The starting design is a 71-residue minibinder that lays two helices against a phosphate ABC transporter substrate-binding protein from Betaproteobacteria.

Target sequence: MLKLLPVLFTLAWTGGSASAANAAEIHLVAARGGQIENLTIDEAEQLYLGRKTTLSNGTPVKLVDLPAGTARDRLYLLLTGKNPIQTRAYWSRQVFTGRALPPREAESQQQARDWLATTPDAIGYLPADVTDSRLRILLRLP

Starting binder: GLLSYEQVDRVRRTLVAIFRRAFRPELLRLRRELRAAGASGEESEAAIDALRARFYDSMMETQRATIAALR

A model of the two together, with the target as the first chain:
């Protein structure tokens, strides 16, 4: 029987695009007074794809990842163009071919913030509406 | 009360080494056997990719459980 399920490409959300364009969704952050004061979008992408482990100036970087959830999905989509399925496939290949390790996954946003505040060479990210005086904003995405 | 970045990193590195050592040679062997059995390159890579992703999920789940047990 021909039960084709028309895909529900019914996102017909023509009205939402204008309001979303006015807000950053994700901030990349590091410790205030730590070793990392600047970060370009290209550097961030290379780090979060595991293609580099240092900044262009040679500074070593430790990366922090949030638990699975909306903020992590937005970070990888905005920074690397990958949805969660693509991100998982990418990292599975990098790990098992020995090319790179994914960023260290914190158990919670709060743990990620605490790690970032106490690790001078770490970079991570947070939802843009989260503020933490111990951290500086390196990039705003989009 | 959670583990430090360095403690999590140590658990992560250890589990990656274990999982790569156990599974990477078998994935490579499977690729060779599929091609010898007549699978196209595309067919064999799709099968390898699917299985590799499941190993990766298992590794990540083990990491999270190990970290939870260490708290």
């Amino acid at each position: 029987m021909l039960k084709l399920l028309p895909v529900l490409f019914t996102l017909a959300w023509t009205g939402g695009s204008a309001s979303a364009a006015n807000a950053a969704e994700i901030h990349l952050v590091a410790a205030r007074g730590g070793q990392i004061e600047n970060l370009t979008i290209d550097e961030a992408e290379q780090l979060y794809l595991g293609r580099k482990t240092t900044l262009s100036n040679g500074t070593p970087v430790k990366l922090v990842d949030l638990p699975a959830g909306t903020a992590r999905d937005r970070l990888y989509l905005l920074l690397t163009g990958k949805n969660p399925i693509q991100t998982r496939a990418y990292w599975s290949r990098q790990v098992f071919t020995g090319r790179a390790l994914p960023p260290r996954e914190a158990e919670s946003q709060q743990q990620a913030r605490d790690w970032l505040a106490t690790t001078p060479d770490a970079i991570g990210y947070l939802p843009a509406d989260v503020t933490d005086s111990r951290l500086r904003i390196l990039l705003r995405l989009p | 009360g959670l583990l430090s970045y360095e403690q999590v990193d140590r658990v992560r590195r250890t589990l990656v080494a274990i999982f790569r050592r156990a599974f990477r040679p078998e994935l490579l062997r499977l690729r060779r056997e599929l091609r010898a059995a007549g699978a196209s390159g595309e067919e064999s890579e799709a099968a390898i990719d699917a299985l590799r992703a499941r190993f990766y999920d298992s590794m990540m789940e083990t990491q999270r459980a190990t970290i939870a047990a260490l708290r």

Every structure and binding effect here is predicted by computation, and none is measured.

On the binder's first helix, Y5 sits among target K62, V64, R104 and W115, while D9 forms a salt bridge with target R104. Binder V16, F19, F55, Y56 and M59 gather around the target's hydrophobic V95 and F96. Along the second helix and the tail, binder D57, R64 and R71 pair with target R88, E105 and E107, respectively. Each variant is built on and compared with the best design so far, called the template.

## Variant 1: positions 20 and 71

R20->K/R71->G gives a poorer predicted binder. Binder R20 hydrogen-bonds to the backbone of target V95 and rests against V95, F96 and G98, which lysine only grazes. Glycine at 71 gives up the salt bridge to target E107. Either loss could account for the result.

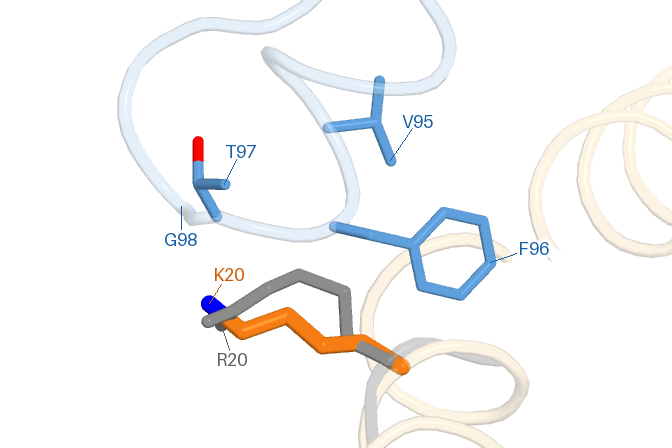
R20->K beside target V95, F96 and G98, with the old side chain in gray, the new one in orange and target residues in blue. Dashes in these pictures mark polar contacts in a single prediction; the description keeps to bonds found in a majority of the models.

## Variant 2: positions 52 and 57

With R52->K/D57->E, the modelled interaction gets weaker. Both replacements preserve charge, and binder E57 still pairs with target R88. However, binder R52 spans target S92, R93 and F96, whereas lysine touches only F96. Arginine's broad, flat end may cover this surface better, though the two replacements are not tested separately.

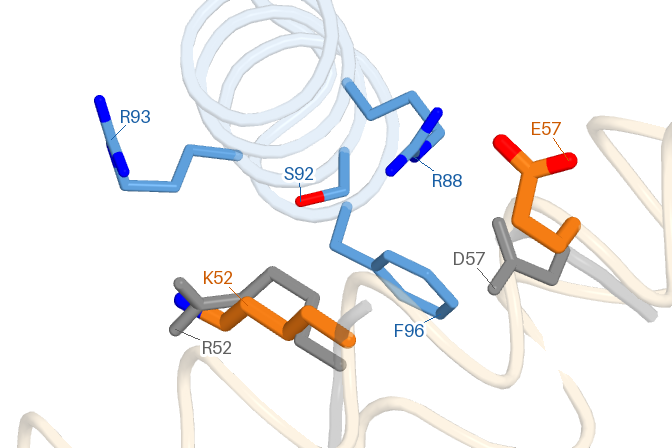
R52->K/D57->E with target R88, S92, R93 and F96.

## Variant 3: positions 13 and 53

R13->W/A53->L is predicted to stabilize the complex. Tryptophan removes a positive charge near target R104 and lies against target A100 as well as L101. Leucine reaches target R88, which the small alanine hardly meets. Relief of repulsion or added nonpolar contact could each help, and both replacements enter the template.

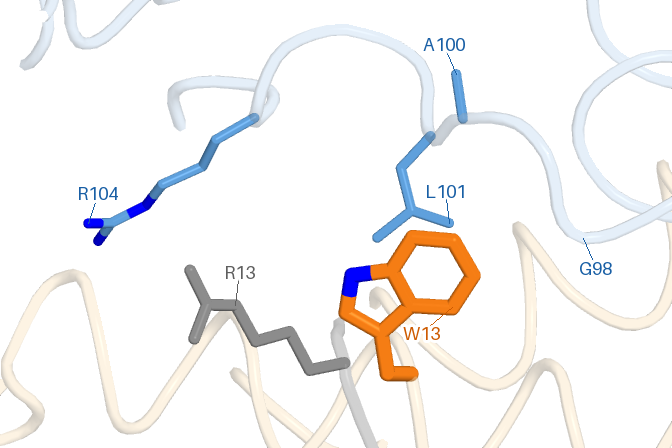
R13->W near target A100, L101 and R104.

## Variant 4: positions 12 and 52

R12->Q/R52->K weakens the modelled interaction. Glutamine sits against target P102 and R104 but lacks arginine's contact with L101 and its hydrogen bond to the P102 backbone. Lysine again lets go of target S92 and R93. Its presence in another poorer variant casts suspicion on it without isolating its effect.

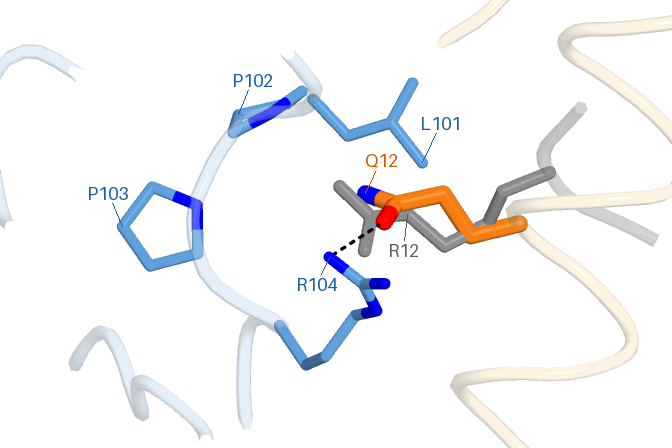
R12->Q alongside target L101, P102 and R104.

## Variant 5: positions 52 and 53

The R52->K/L53->K variant is a far poorer predicted binder. It cannot be placed reliably on the target, so there are no new contacts to read. In the template, binder L53 leans on target R88, and a lysine there would plausibly be repelled.

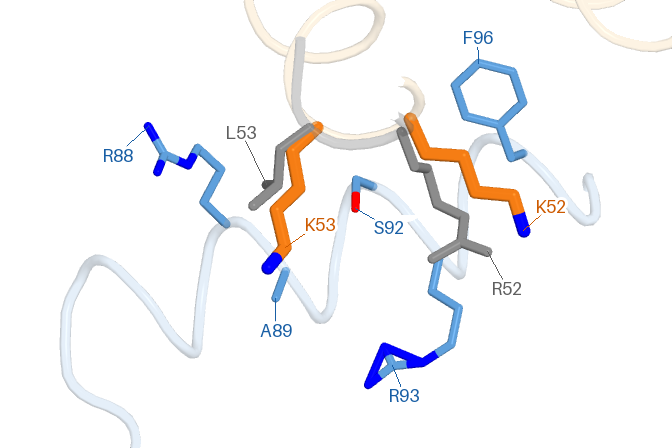
R52->K/L53->K with target R88, S92, R93 and F96.

## Variant 6: positions 20 and 53

R20->H/L53->E is predicted to destabilize the complex greatly. The replacements disturb binder R20, which in this template bonds to the backbone of target F96, and the leucine beside target R88. Glutamate might seem a natural partner for that arginine, but no dependable bound arrangement emerges, leaving the cause open.

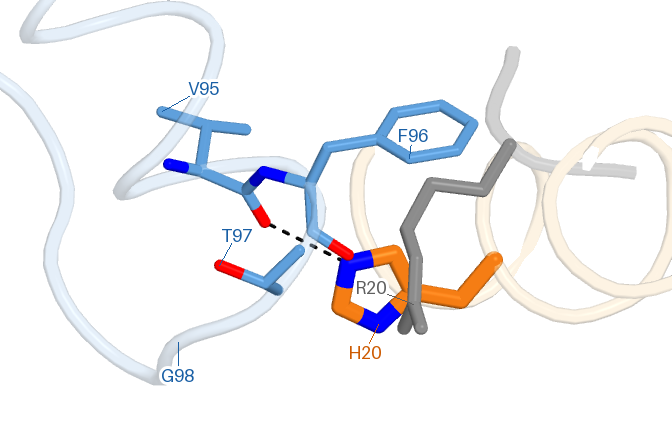
R20->H next to target V95, F96 and G98.

## Variant 7: positions 5 and 56

The modelled interaction gets much weaker with Y5->L/Y56->K. In the template, binder Y5 meets target K62, R104 and W115, and binder Y56 covers target W91, S92, V95 and F96. The variant's placement is too uncertain to interpret, but removing a well-seated aromatic ring from each helix is a likely cause.

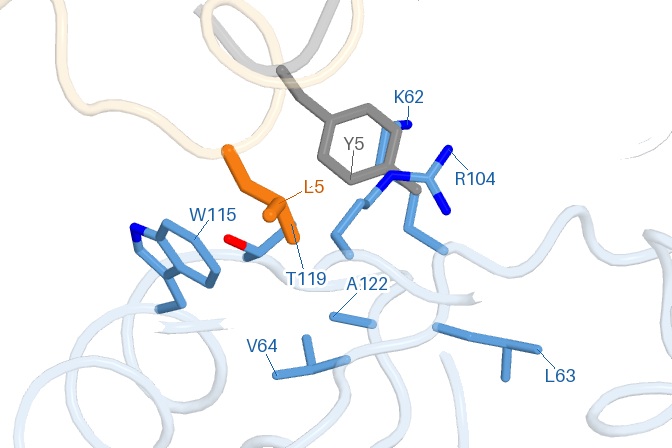
Y5->L among target K62, V64, R104 and W115.

## Variant 8: positions 6 and 12

E6->R/R12->L makes a much poorer predicted binder. Leucine keeps contact with target L101 but loses R104 and the P102 backbone bond, and the binder shifts position. Binder E6 only skims target K62, and its replacement finds no lasting partner. Reversing the charge near that lysine may add to the cost.

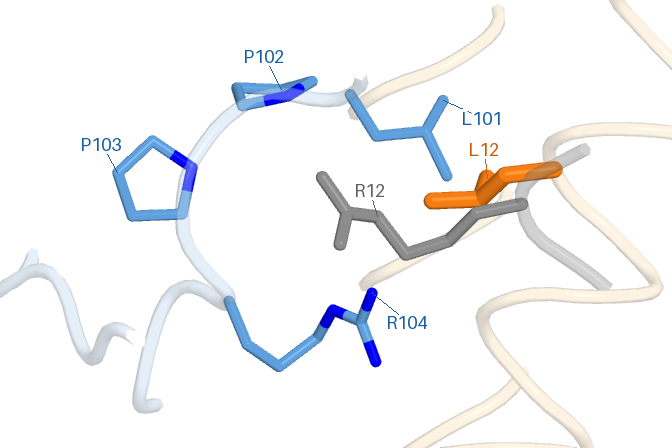
R12->L beside target L101, P102 and R104.

## Variant 9: positions 8 and 12

V8->Q/R12->V leaves predicted binding about the same, and the template stays. Valine touches target R104 but gives up L101 and the P102 backbone bond. Glutamine at 8 bonds to the backbone of target E105 and rests on W115. Gains and losses may cancel, which suggests that arginine at 12 is not indispensable.

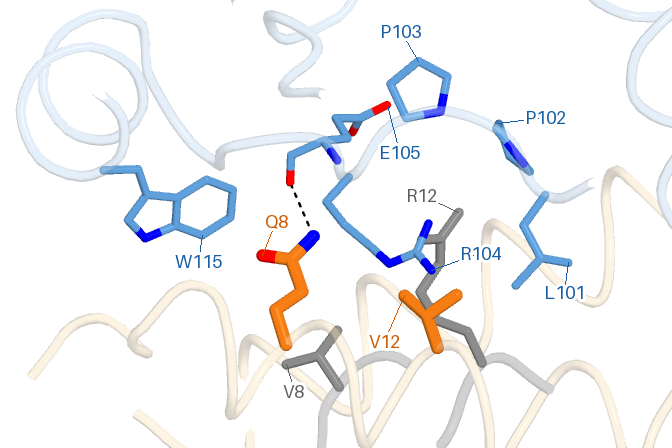
V8->Q/R12->V with target P102, R104, E105 and W115.

## Variant 10: positions 52 and 59

R52->E/M59->E is predicted to destabilize the complex. Binder E52 gains a salt bridge to target R93 but no longer covers S92 and F96. At 59, glutamate scarcely reaches target V95, where methionine makes a hydrophobic contact. The new charge pair apparently cannot repay the lost packing.

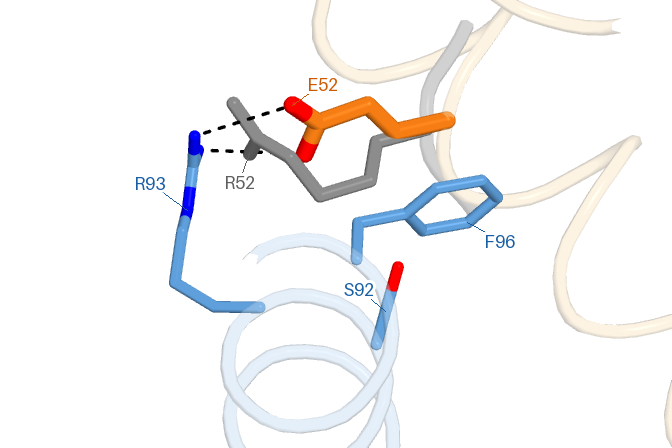
R52->E near target S92, R93 and F96.

## Variant 11: positions 12 and 21

With R12->Q/R21->K, the modelled interaction gets stronger. Glutamine lies against target P102 and hydrogen-bonds to R104, whose positive charge may suit a neutral amide neighbor. Binder L3 also regains backbone bonds to target Q111 and W115.

Position 21 has no persistent target contact before or after, making glutamine the likelier contributor, although it also appears in the poorer variant 4. Both replacements join W13 and L53 in the template.

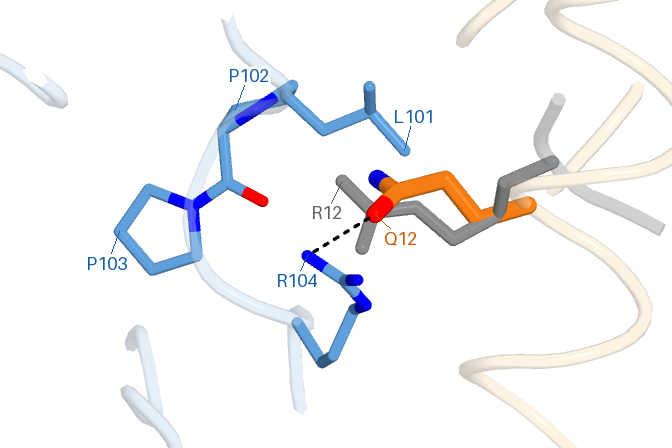
R12->Q with target L101, P102, P103 and R104.

## Variant 12: positions 8 and 20

V8->T/R20->Q yields a poorer predicted binder. Threonine keeps valine's contact with target W115. Glutamine preserves the backbone bond to target V95 but comes away from F96, and binder Q12 loses touch with target P102. The reduced packing may matter even though the hydrogen bond survives.

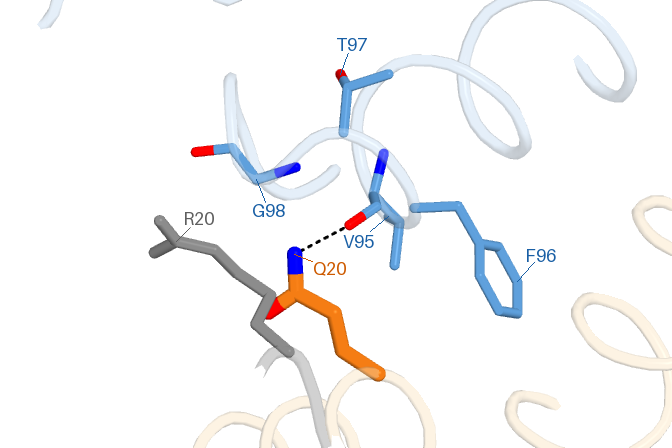
R20->Q beside target V95 and F96.

## Variant 13: positions 5 and 20

Y5->H/R20->Q sharply weakens the modelled interaction. Histidine bonds to target R104 and touches T119, but abandons tyrosine's contacts with target K62, V64 and W115 and its bond to the L63 backbone. Glutamine at 20 behaves as in variant 12, so the larger drop points toward the loss of binder Y5.

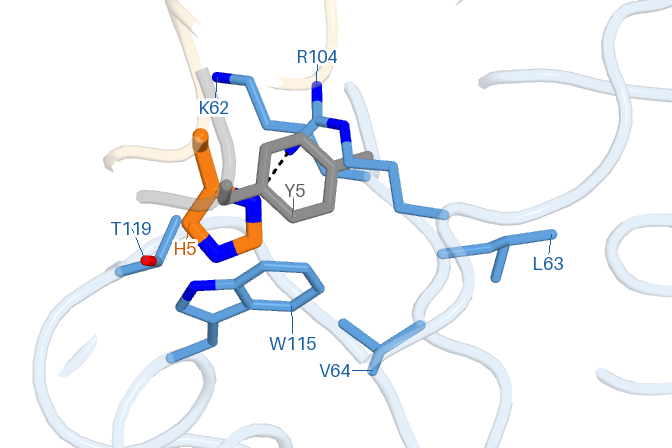
Y5->H among target K62, L63, R104, W115 and T119.

## Variant 14: positions 28 and 63

The L28->E/Q63->R pair is predicted to destabilize the complex. Neither original residue steadily touches the target, nor does the new glutamate. Arginine reaches the backbone of target E105 but brings its charge close to R104. The binder shifts, and its L3 loses the backbone bonds to target Q111 and W115, so the added contact may cost more than it supplies.

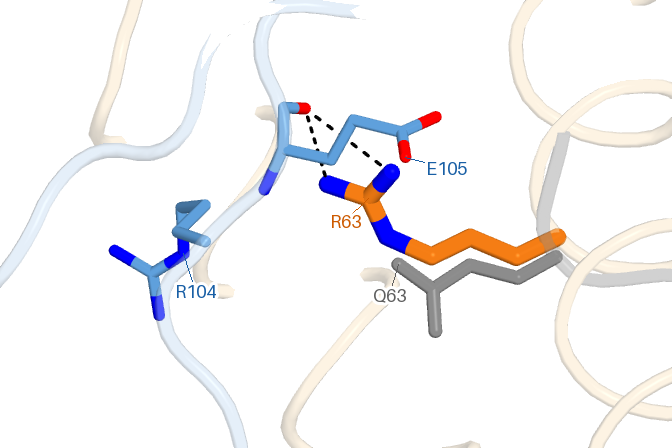
Q63->R near target R104 and E105.

## Variant 15: positions 55 and 64

The modelled interaction gets weaker with F55->W/R64->E. Tryptophan still meets target F96, although binder F19 loses its contact there. Glutamate at 64 turns a salt bridge with target E105 into a meeting of negative charges. That reversal is the simpler explanation, but the bulkier ring may contribute.

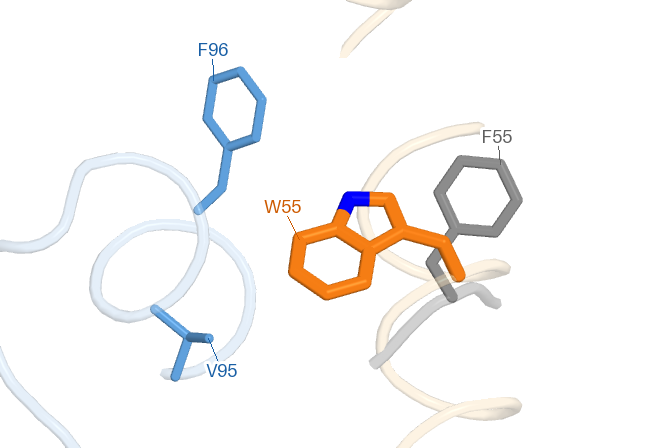
F55->W with target V95 and F96.

## Variant 16: positions 13 and 20

W13->R/R20->Y produces a better predicted binder. Tyrosine gives up the backbone bond to target V95 and sets its ring against F96, plausibly a good aromatic match. Arginine returns to 13, touching target L101 despite the like charge of R104 nearby. Binder Q12 switches its hydrogen bond from target R104 to the P102 backbone. Neither replacement can take sole credit, and both enter the template.

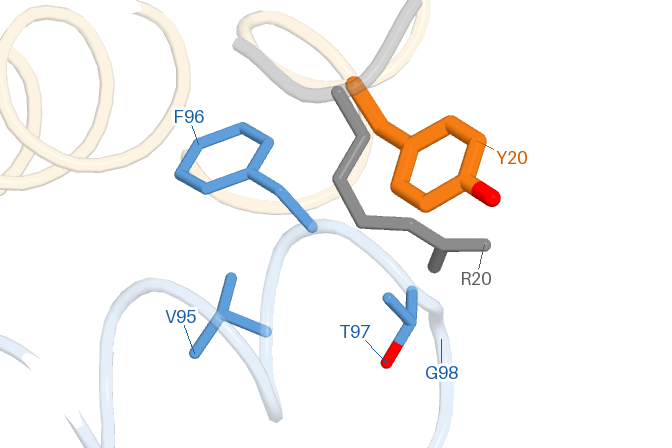
R20->Y beside target V95, F96 and G98.

## Variant 17: positions 5 and 56

Y5->D/Y56->W is predicted to destabilize the complex. Tryptophan retains the contacts at 56 and adds target P102. Aspartate forms salt bridges with target K62 and R104 but loses V64, W115 and the L63 backbone bond, while binder L3 loses its backbone bonds too. This patch seems to favor tyrosine's shape over simple charge matching.

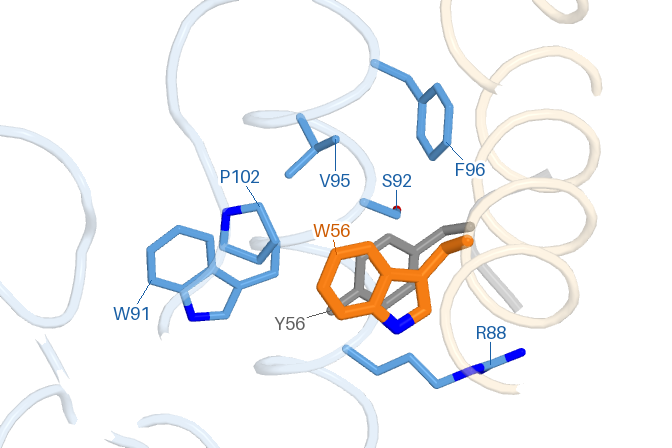
Y56->W among target R88, W91, V95, F96 and P102.

## Variant 18: positions 8 and 20

V8->T/Y20->Q leaves the modelled interaction essentially unchanged, so the template is kept. Threonine still rests on target W115, and glutamine both touches target F96 and bonds to the V95 backbone. The same residues fare worse in variant 12, where glutamine misses target F96, hinting that their value depends on the surrounding sequence.

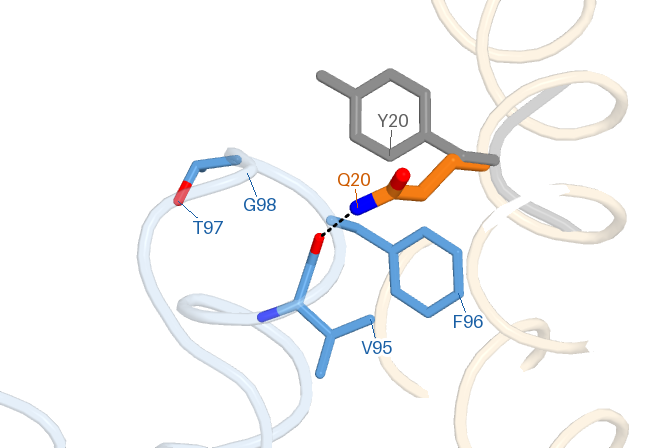
Y20->Q next to target V95 and F96.

## What the target asks of a binder

The best design is variant 16, a far better predicted binder than the start, with a confidently modelled interface. Its net replacements are R12->Q/R20->Y/R21->K/A53->L.

Final binder: GLLSYEQVDRVQRTLVAIFYKAFRPELLRLRRELRAAGASGEESEAAIDALRLRFYDSMMETQRATIAALR

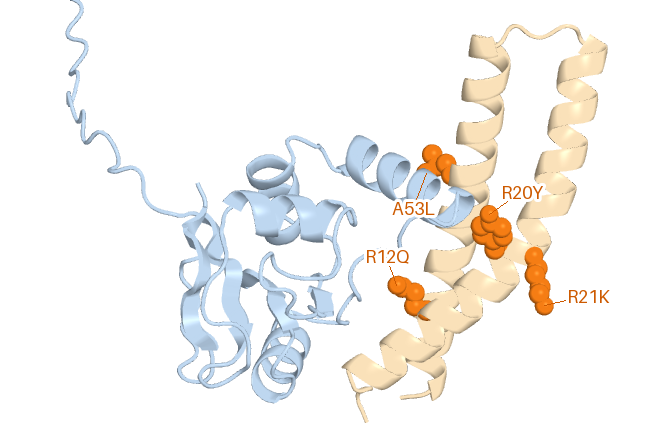
The whole final complex, with the target in pale blue, the binder in pale orange and side chains that differ from the start as orange spheres.

The predictions favor a binder that covers two patches. At the first, binder Y5 fits among target K62, V64, R104 and W115 and bonds to the L63 backbone, supported by binder L3, V8 and D9. Variants with leucine, histidine or aspartate at 5 all fare worse. At the second, binder F19, Y20, F23, F55 and Y56 surround target F96 with aromatic rings, while binder V16 and M59 cover target V95. Position 20 can also take glutamine in a setting where it reaches target F96.

Around these patches, the favored binder has a neutral Q12 beside target P102 and R104, R52 spanning target S92, R93 and F96, and a nonpolar L53 against target R88. Binder D57, R64 and R71 keep their salt bridges to target R88, E105 and E107.

Because the replacements come in pairs, preferences at single positions remain inferences. The predictions argue against lysine at 52, either charge at 53, extra positive charge at 6 or 63, and glutamate at 64. They also discourage trading broad side-chain packing for a new salt bridge, even where the target offers an opposite charge.